Researcher: The surface this nanobody covers is a short helix and its neighbouring loops on a bacterial enamine/imine deaminase.

The target sequence is: MTSNEPPFNWGVPWEDAYGFDQAQQVGDTVYISGQLPHDDKGLVGEGDLGKQLESTFEHLDGVLEHFGATRRQVVQTTVILVDLRENFDAAAAAHRAYFAGRRPTSTTFGVVDLAIPGQLVEISAVVRLDLPR

The starting binder is: EVQLVESGGGVVQPGGSLRLSCAASGFTFSDYFMYWYRQAAGIERELIASIYIDGSTKYVDSVKGRFTISRDNSENTMYLQMNSLRAEDTGLYYCAAFNLKLFGSPDWAYWGQGTLVTVSS

The predicted pose of the binder on its target:
């Protein structure tokens, strides 16, 4: 059974300029692009990983809400961090708290930089809508 | 200092026309991709038309053939000619500017405040 739902976007210029959608549903699976700690003015929480994590998970929640999904239906995350050794414990704690109801699979790795100068975290996800809410 | 100011909104009958303008100041207009977005009440804003640095344009299907985006770099102004307006075109119309080379900086994108278009009989 295949769903032809329109893709989801925040409605920001870089979606068009870089040619991507924030999320796409294919059948019962929703693929979610890496969510960024940003608002209309740019980076949220420069120098503050905690605020960046909060903003990133808020964006993830917004995508989930759009598809009528819950955190319990997330099956996979990818967590990308700048300064992995310094930032791993805080990111892991936030991830654990966010997914307290049901654990997804997850990959975490470190990078030299992310797309926004000062960005410390980015999180992508895969959702299965056929799982219990 | 940076400003994008939309104008030209108003109330119009179905089938009518409006021309929106977006006047820009405080940045190098010709370096920016320019966009029109619209937002109806209770809905996420949506991209409706794009005009790139090289003058090429893109439109969503719902406005193709009815709306024309253009820009005048000498006047630092972008336009949206809206013809054959329908009730579903009602909404707040925003211009936006985006510079690919400045992604992530404070100058990468700017938004206007919006101009209201109401299509009703």
């Amino acid at each position: 059974m295949t769903s032809n739902e329109p893709p989801f976007n925040w409605g920001v210029p870089w979606e068009d300029a870089y040619g991507f959608d924030q999320a796409q549903q294919v059948g019962d699976t929703v693929y979610i692009s890496g969510q960024l700690p940003h608002d209309d003015k740019g980076l949220v929480g420069e120098g503050d990983l905690g605020k960046q994590l909060e903003s990133t998970f808020e964006h993830l929640d917004g995508v989930l809400e759009h598809f009528g999904a819950t955190r319990r239906q997330v099956v996979q995350t990818t967590v990308i961090l700048v300064d992995l050794r310094e930032n791993f414990d805080a990111a892991a704690a936030a991830h654990r708290a966010y997914f307290a109801g049901r654990r997804p699979t997850s990959t975490t790795f470190g990078v030299v930089d992310l797309a926004i100068p000062g960005q410390l975290v980015e999180i992508s996800a895969v959702v299965r809508l056929d799982l219990p809410r | 200092e940076v400003q994008l100011v939309e104008s030209g909104g108003g109330v119009v009958q179905p089938g009518g026309s409006l021309r929106l303008s977006c006047a820009a100041s405080g940045f190098t207009f010709s370096d920016y991709f320019m966009y029109w977005y619209r937002q109806a009440a209770g809905i996420e804003r949506e991209l409706i038309a794009s005009i790139y640095i090289d003058g090429s344009t893109k439109y969503v299907d719902s406005v193709k053939g009815r709306f024309t985006i253009s820009r005048d770099n000498s006047e630092n102004t972008m336009y949206l000619q809206m013809n054959s307006l329908r009730a579903e075109d009602t909404g707040l119309y925003y211009c936006a500017a985006f510079n690919l080379k400045l992604f992530g900086s404070p100058d990468w994108a700017y938004w206007g405040q919006g101009t209201l278009v109401t299509v009703s009989s």

Modeller: Every structure and outcome here is a prediction, not a measurement. Numbering runs sequentially along each chain, without an antibody scheme, and mutations are always in the binder.

Researcher: Take phenylalanine 33 to leucine, phenylalanine 98 to valine, leucine 100 to valine and phenylalanine 103 to leucine. The originals cover target Pro13, Trp14, Ala17, Tyr18 and Ala115. Which way does binding move?

Modeller: Predicted binding deteriorates, and no reliable pose emerges. Four smaller side chains may leave this hydrophobic patch poorly covered.

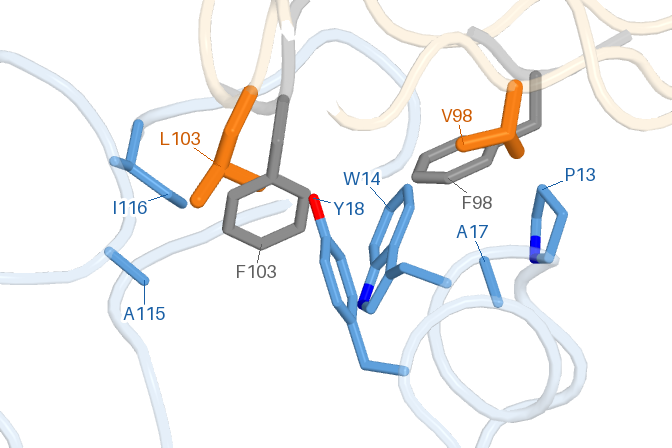
Phenylalanine 103 to leucine and phenylalanine 98 to valine near target Trp14 and Tyr18, with old side chains gray, new ones orange and target residues blue. Here and below, any dashes link polar atoms that lie close in one sampled model; the discussion ignores those that don't recur across predictions.

Researcher: Is it favourable to combine tyrosine 52 to histidine, leucine 100 to methionine, phenylalanine 103 to glutamate and tryptophan 108 to serine? Tyr52 hydrogen-bonds to target Asp16; the others meet target Trp14, Tyr18, Ala115 and Ile116.

Modeller: No, it is predicted to be unfavourable. The binder's placement is uncertain, but charged and small polar groups probably replace the aromatic packing badly.

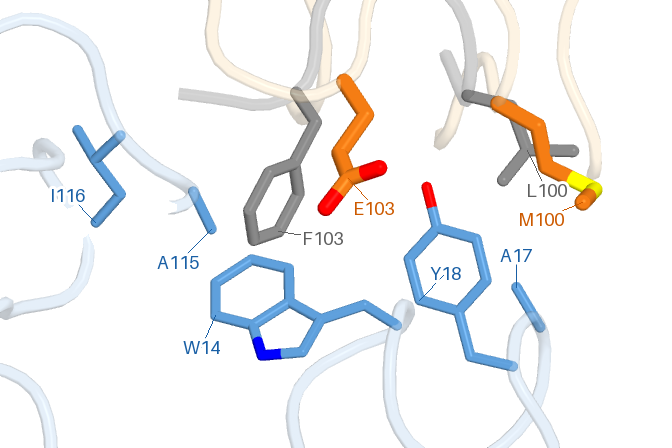
Phenylalanine 103 to glutamate and leucine 100 to methionine near target Trp14 and Tyr18.

Researcher: Tyrosine 52 to serine with glycine 104 to leucine: worth it? Tyr52 bonds to target Asp16, while Gly104 grazes target Ile116 and Pro117.

Modeller: Probably not; binding is predicted to fall, with no clear pose. Serine may be too short for the bond, or leucine may crowd the loop.

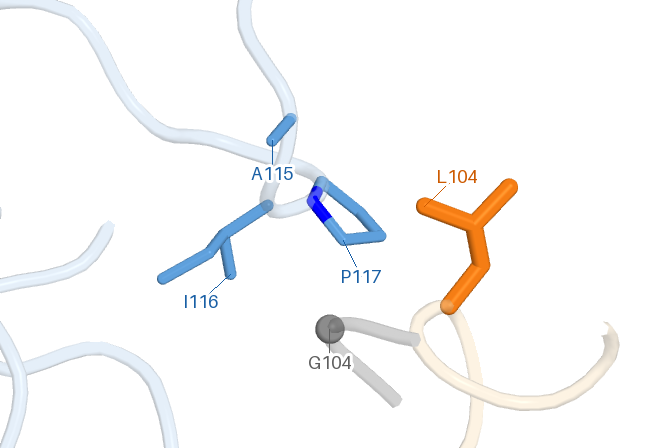
Glycine 104 to leucine near target Ile116 and Pro117.

Researcher: How does phenylalanine 33 to asparagine compare with the running best? This CDR1 ring rests on target Ala17.

Modeller: It probably underperforms. Lost nonpolar contact could matter in this background, but there is no dependable pose to explain the result.

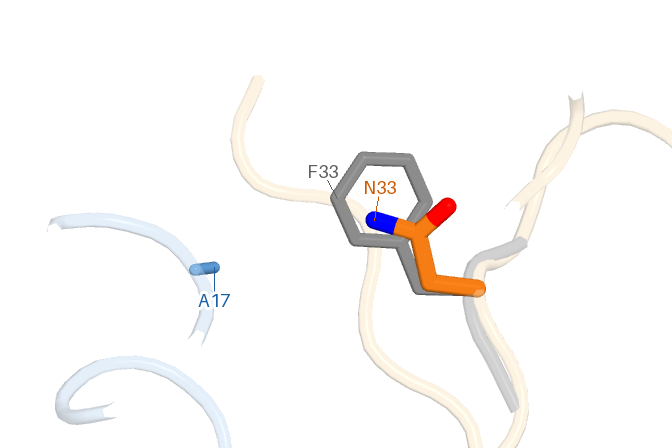
Phenylalanine 33 to asparagine, laid onto the earlier pose, near target Ala17.

Researcher: Does affinity improve with tyrosine 52 to asparagine, phenylalanine 98 to valine, leucine 100 to tyrosine and tryptophan 108 to phenylalanine? The originals contact the target helix from Pro13 to Tyr18, plus target Ile116.

Modeller: No, predicted affinity drops sharply, and the geometry is unresolved. Shrinking Phe98 and Trp108, which both lie against target Trp14, may contribute.

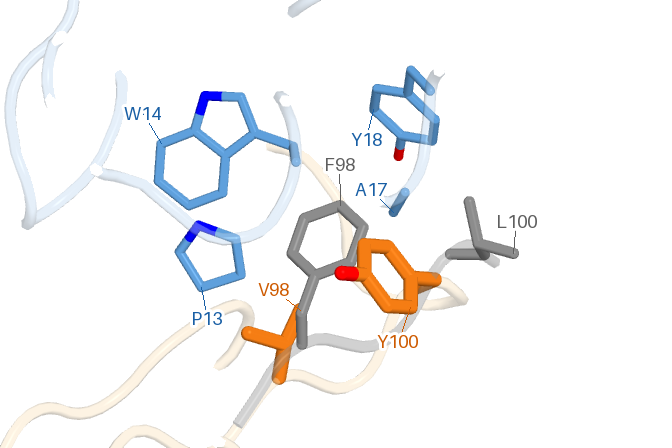
Leucine 100 to tyrosine and phenylalanine 98 to valine near target Trp14 and Tyr18.

Researcher: Can I order tyrosine 35 to phenylalanine without losing binding? This CDR1 residue sits against target Pro13 and Asp16, hydrogen-bonding to the latter.

Modeller: No, binding is expected to drop. No pose is convincing, but only the hydroxyl is removed, which suggests its bond to the carboxylate matters.

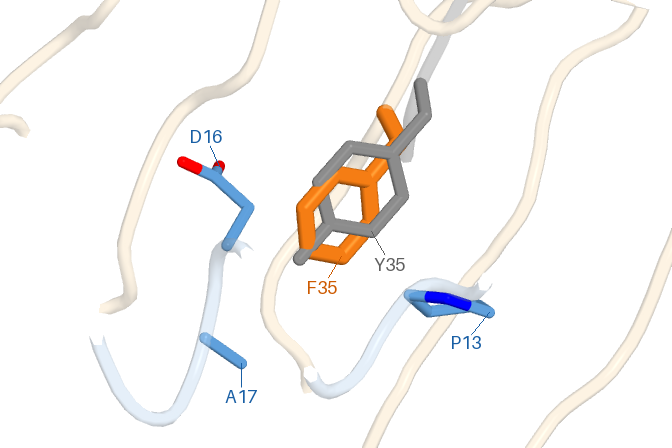
Tyrosine 35 to phenylalanine near target Pro13 and Asp16.

Researcher: Which way does binding go with tyrosine 35 to proline, tyrosine 52 to asparagine, leucine 100 to phenylalanine and alanine 109 to serine? Both tyrosines bond to target Asp16, Leu100 meets target Tyr18, and Ala109 brushes target Trp14.

Modeller: Predicted binding deteriorates greatly, with no settled pose. Both tyrosine bonds are presumably lost, and proline may also distort the backbone.

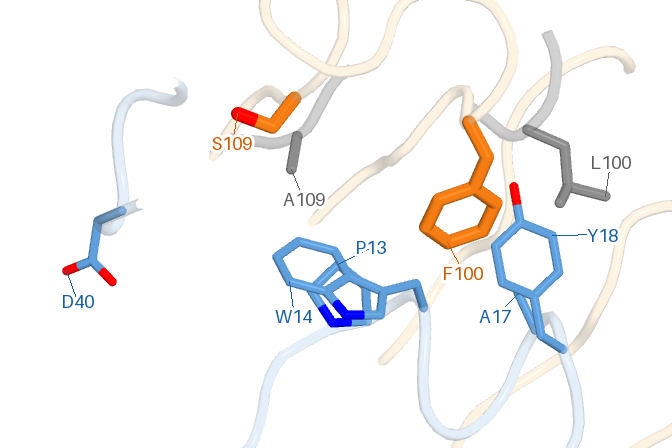
Leucine 100 to phenylalanine and alanine 109 to serine near target Trp14 and Tyr18.

Researcher: Consider phenylalanine 33 to asparagine, methionine 34 to leucine, tyrosine 52 to lysine and tryptophan 108 to phenylalanine. Met34 has no stable contact; the rest touch target Ala17, Asp16, Trp14 and Ile116. Is that favourable?

Modeller: No, it is computed to be strongly unfavourable, and the binder cannot be placed reliably. Asn33 already hurts alone, and replacing Tyr52 and Trp108 may add to that.

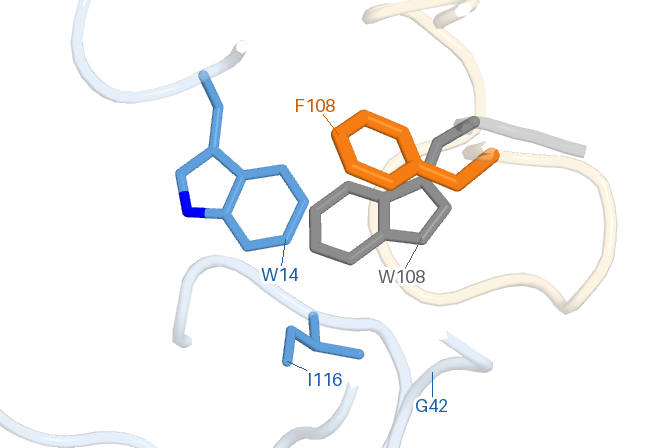
Tryptophan 108 to phenylalanine near target Trp14 and Ile116.

Researcher: Is lysine 58 to arginine with alanine 109 to methionine worthwhile? Lys58, in CDR2, forms a salt bridge with target Asp16; Ala109 skims target Trp14.

Modeller: Not for binding; no real change is expected. Met109 reaches target Pro13, Trp14 and Asp40, but Arg58 hardly meets target Asp16 and binder Phe103 leaves target Tyr18. Gains and losses may cancel, and neither mutation is kept.

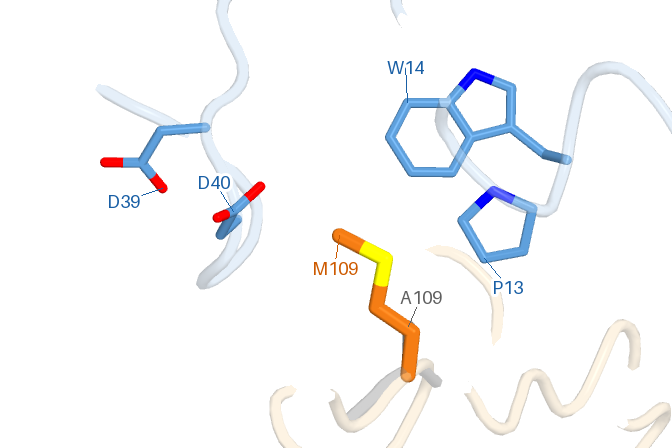
Alanine 109 to methionine near target Pro13, Trp14 and Asp40.

Researcher: Evaluate serine 50 to glycine with phenylalanine 103 to valine. Ser50 lightly contacts target Asp16, and Phe103 lies against target Trp14, Tyr18 and Ala115.

Modeller: It probably underperforms the running best, still the starting design. The pose is uncertain, but valine plausibly cannot span the surface that the ring covers.

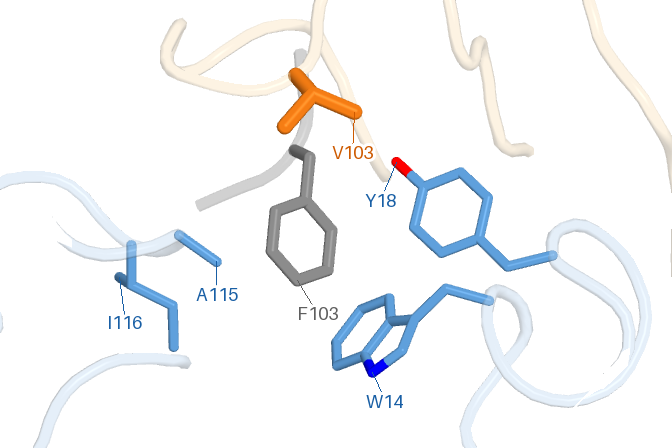
Phenylalanine 103 to valine near target Trp14, Tyr18 and Ala115.

Researcher: Do leucine 100 to isoleucine and aspartate 107 to glutamate, both in CDR3, improve affinity? Leu100 touches target Tyr18; Asp107 has no lasting contact.

Modeller: Yes, predicted affinity improves, making this the running best. Ile100 still meets target Tyr18, Glu107 remains unengaged, and binder Glu44 gains a hydrogen bond to target His66. A subtle repositioning is possible, but neither mutation can be credited alone.

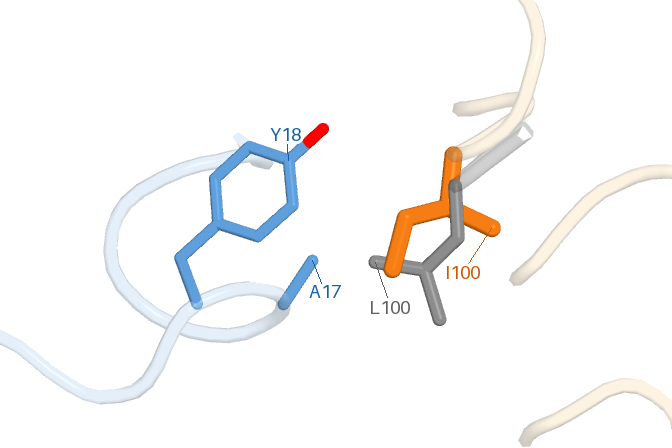
Leucine 100 to isoleucine near target Ala17 and Tyr18.

Researcher: On that design, can I order phenylalanine 33 to aspartate, lysine 58 to arginine, glycine 104 to proline and alanine 109 to proline without losing binding? Phe33 touches target Ala17, Lys58 pairs with target Asp16, Gly104 grazes target Ile116 and Pro117, and Ala109 now lacks a regular partner.

Modeller: Yes, binding is predicted to improve greatly, and all four carry forward. Pro104 and Ser105 of the binder settle against target Pro117, Pro109 against target Pro13 and Trp14, and binder Trp108 reaches target His38. Arg58 keeps the salt bridge. Asp33 makes no consistent contact, so a ring there is dispensable in this setting. The prolines may stiffen CDR3 while adding nonpolar surface, though their effect is not isolated.

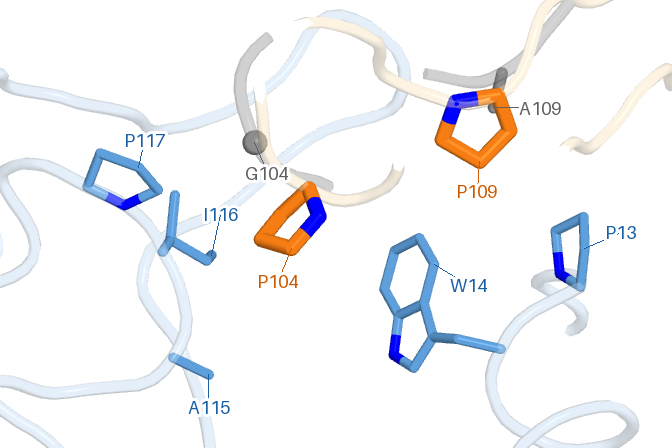
Glycine 104 to proline and alanine 109 to proline near target Pro13, Trp14 and Pro117.

Researcher: What direction does binding take with phenylalanine 29 to isoleucine, tyrosine 52 to arginine, tryptophan 108 to phenylalanine and proline 109 to serine? Phe29 has no stable contact, Tyr52 bonds to target Asp16, and Pro109 covers target Pro13 and Trp14. Trp108 nestles among target Trp14, His38, Lys41, Gly42 and Ile116, hydrogen-bonding to the target backbone at Asp39 and Asp40.

Modeller: Modelled binding deteriorates steeply. Arg52 forms a salt bridge with target Asp16, but Phe108 retains only target Trp14, and Ser109 just brushes target Asp40. The lost CDR3 packing probably outweighs the new charge pair.

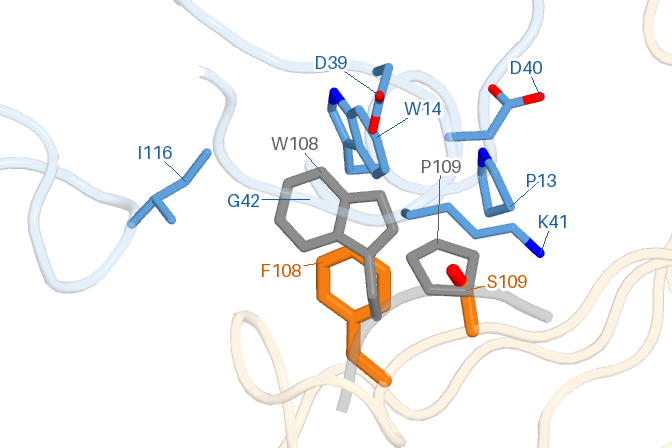
Tryptophan 108 to phenylalanine and proline 109 to serine near target Pro13, Trp14 and Asp40.

Researcher: Are tyrosine 35 to serine, tyrosine 52 to tryptophan, proline 104 to lysine and serine 105 to phenylalanine favourable together? The tyrosines bond to target Asp16; the others rest on target Pro117.

Modeller: No, the prediction is strongly unfavourable, without a trustworthy pose. The hydrogen bonds are probably disrupted, and the bulkier loop residues may fit poorly.

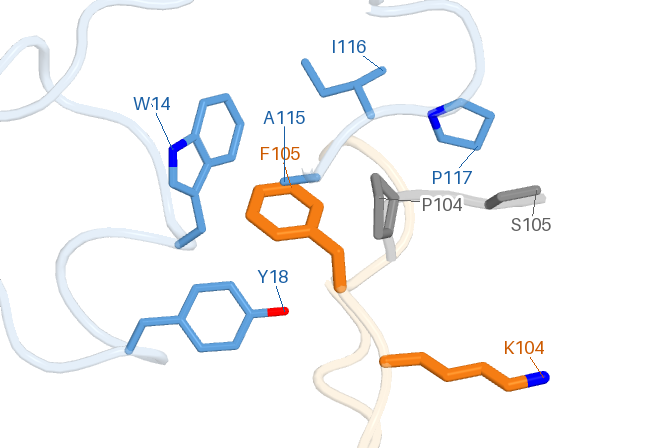
Serine 105 to phenylalanine and proline 104 to lysine, laid onto the earlier pose, near target Ile116 and Pro117.

Researcher: Proline 106 to aspartate changes a CDR3 residue with no persistent target contact. Worth it?

Modeller: Probably, yes. A gain in binding is predicted, and this becomes the running best. Asp106 has no regular partner either, while binder Ser105 leaves target Pro117 and binder Trp108 loses its bonds to the target backbone. The contacts do not explain the gain.

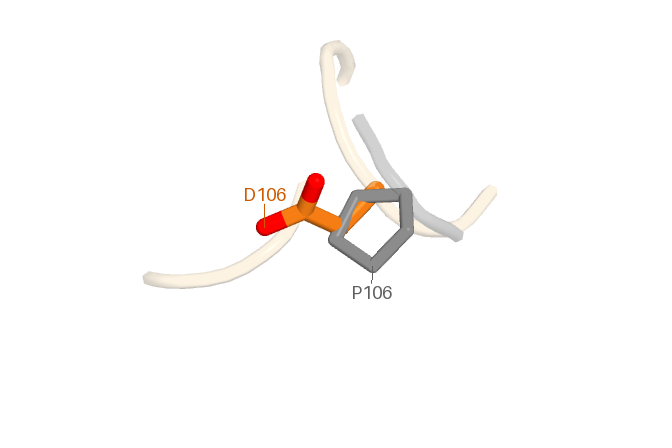
Proline 106 to aspartate, with no target residue close enough to draw.

Researcher: How does tyrosine 35 to serine alone compare with that design? Tyr35 still lies against target Pro13 and bonds to target Asp16.

Modeller: It probably underperforms by a wide margin. Ser35 holds no contact, and binder Tyr37 comes away from target Pro13. A hydroxyl seemingly needs the ring to carry it within reach and supply packing.

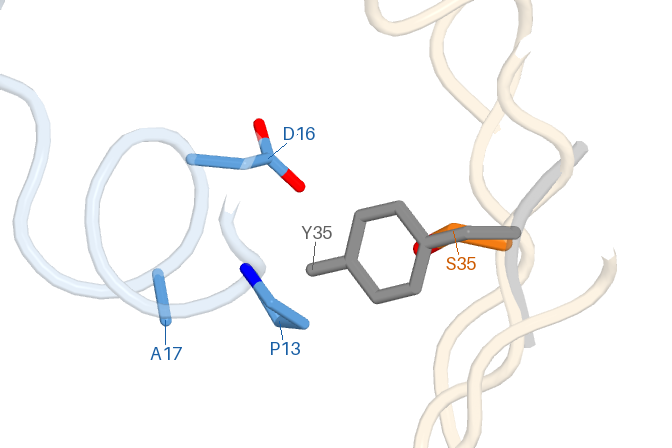
Tyrosine 35 to serine near target Pro13 and Asp16.

Researcher: Does serine 56 to glycine with proline 104 to glycine improve affinity? Ser56 has no steady partner, and Pro104 now leans on target Ile116.

Modeller: No, computed affinity drops sharply. Gly56 remains unengaged, Gly104 only skims target Ala115 and Pro117, and binder Tyr35 loses its bond to target Asp16. Extra flexibility at either site may loosen the interface.

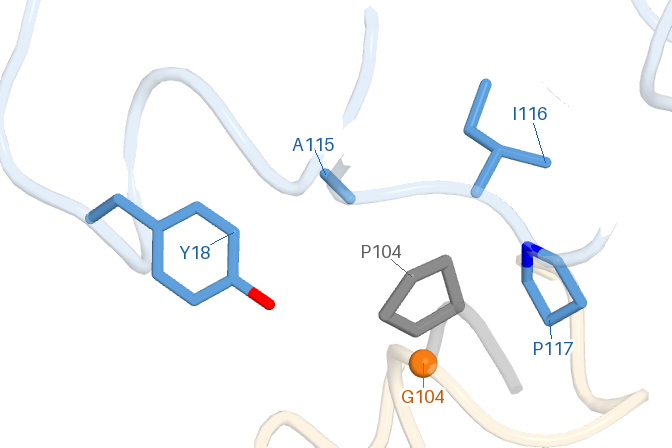
Proline 104 to glycine near target Ala115, Ile116 and Pro117.

Researcher: Can I order arginine 58 to asparagine, leucine 102 to glycine, proline 104 to glycine and tryptophan 108 to phenylalanine without losing binding? Arg58 pairs with target Asp16, Leu102 lacks a stable contact, and Pro104 meets target Ile116. Trp108 sits between target Trp14, Ile116 and the His38 loop.

Modeller: No, binding is expected to drop. Phe108 keeps those neighbours and Gly102 grazes target Tyr18, but Asn58 loses the salt bridge and Gly104 disengages. Those losses may be partly offset by binder Phe98 and Phe103 gaining contacts with target Tyr18.

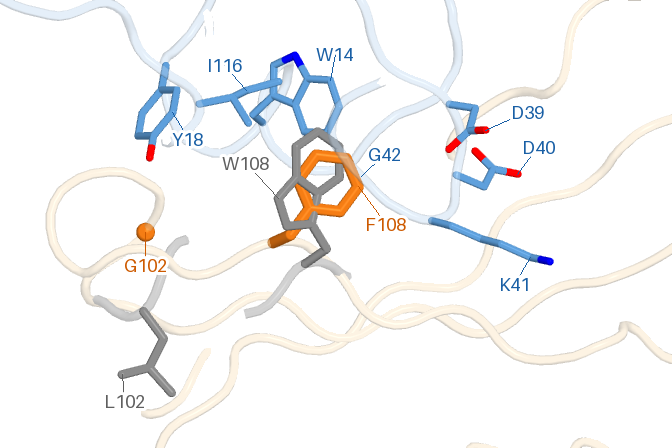
Tryptophan 108 to phenylalanine and leucine 102 to glycine near target Trp14, Tyr18 and Ile116.

Researcher: Which design is best overall?

Modeller: The one carrying Asp33, Arg58, Ile100, Pro104, Asp106, Glu107 and Pro109. It is predicted to bind far better than the start, with a confidently modelled interface.

Its sequence is: EVQLVESGGGVVQPGGSLRLSCAASGFTFSDYDMYWYRQAAGIERELIASIYIDGSTRYVDSVKGRFTISRDNSENTMYLQMNSLRAEDTGLYYCAAFNIKLFPSDEWPYWGQGTLVTVSS

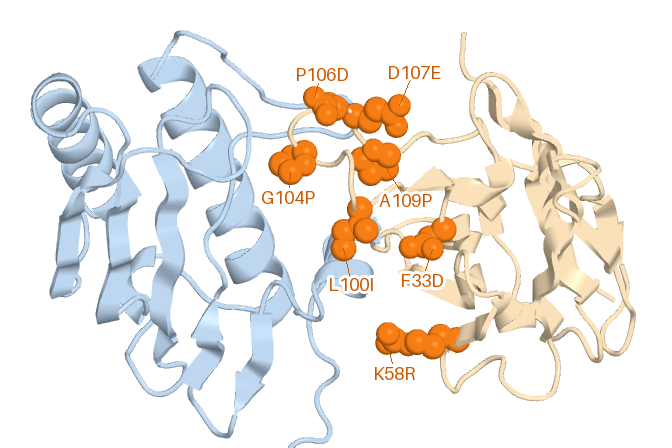
The final complex, with the target pale blue, the binder pale orange and side chains that differ from the start as orange spheres.

Researcher: What does this target want from a binder?

Modeller: The predictions favour surrounding target Asp16 with hydrogen-bonding tyrosines at binder positions 35 and 52 and a positive charge at 58. Tyr35 has the clearest support, since phenylalanine and serine each lower predicted binding alone. In the framework, Tyr37 and Arg45 bond to the target backbone, and Arg45 pairs with target Asp40, though neither is varied.

Over target Pro13, Trp14, Ala17, Tyr18 and Ile116, they favour a hydrophobic CDR3 face: aromatics at 98, 103 and 108, an aliphatic residue at 100, and prolines at 104 and 109. That evidence comes from combined mutations, so individual contributions are uncertain. The predictions argue against shrinking those aromatics, loosening the loops with glycine, or removing the partners of target Asp16.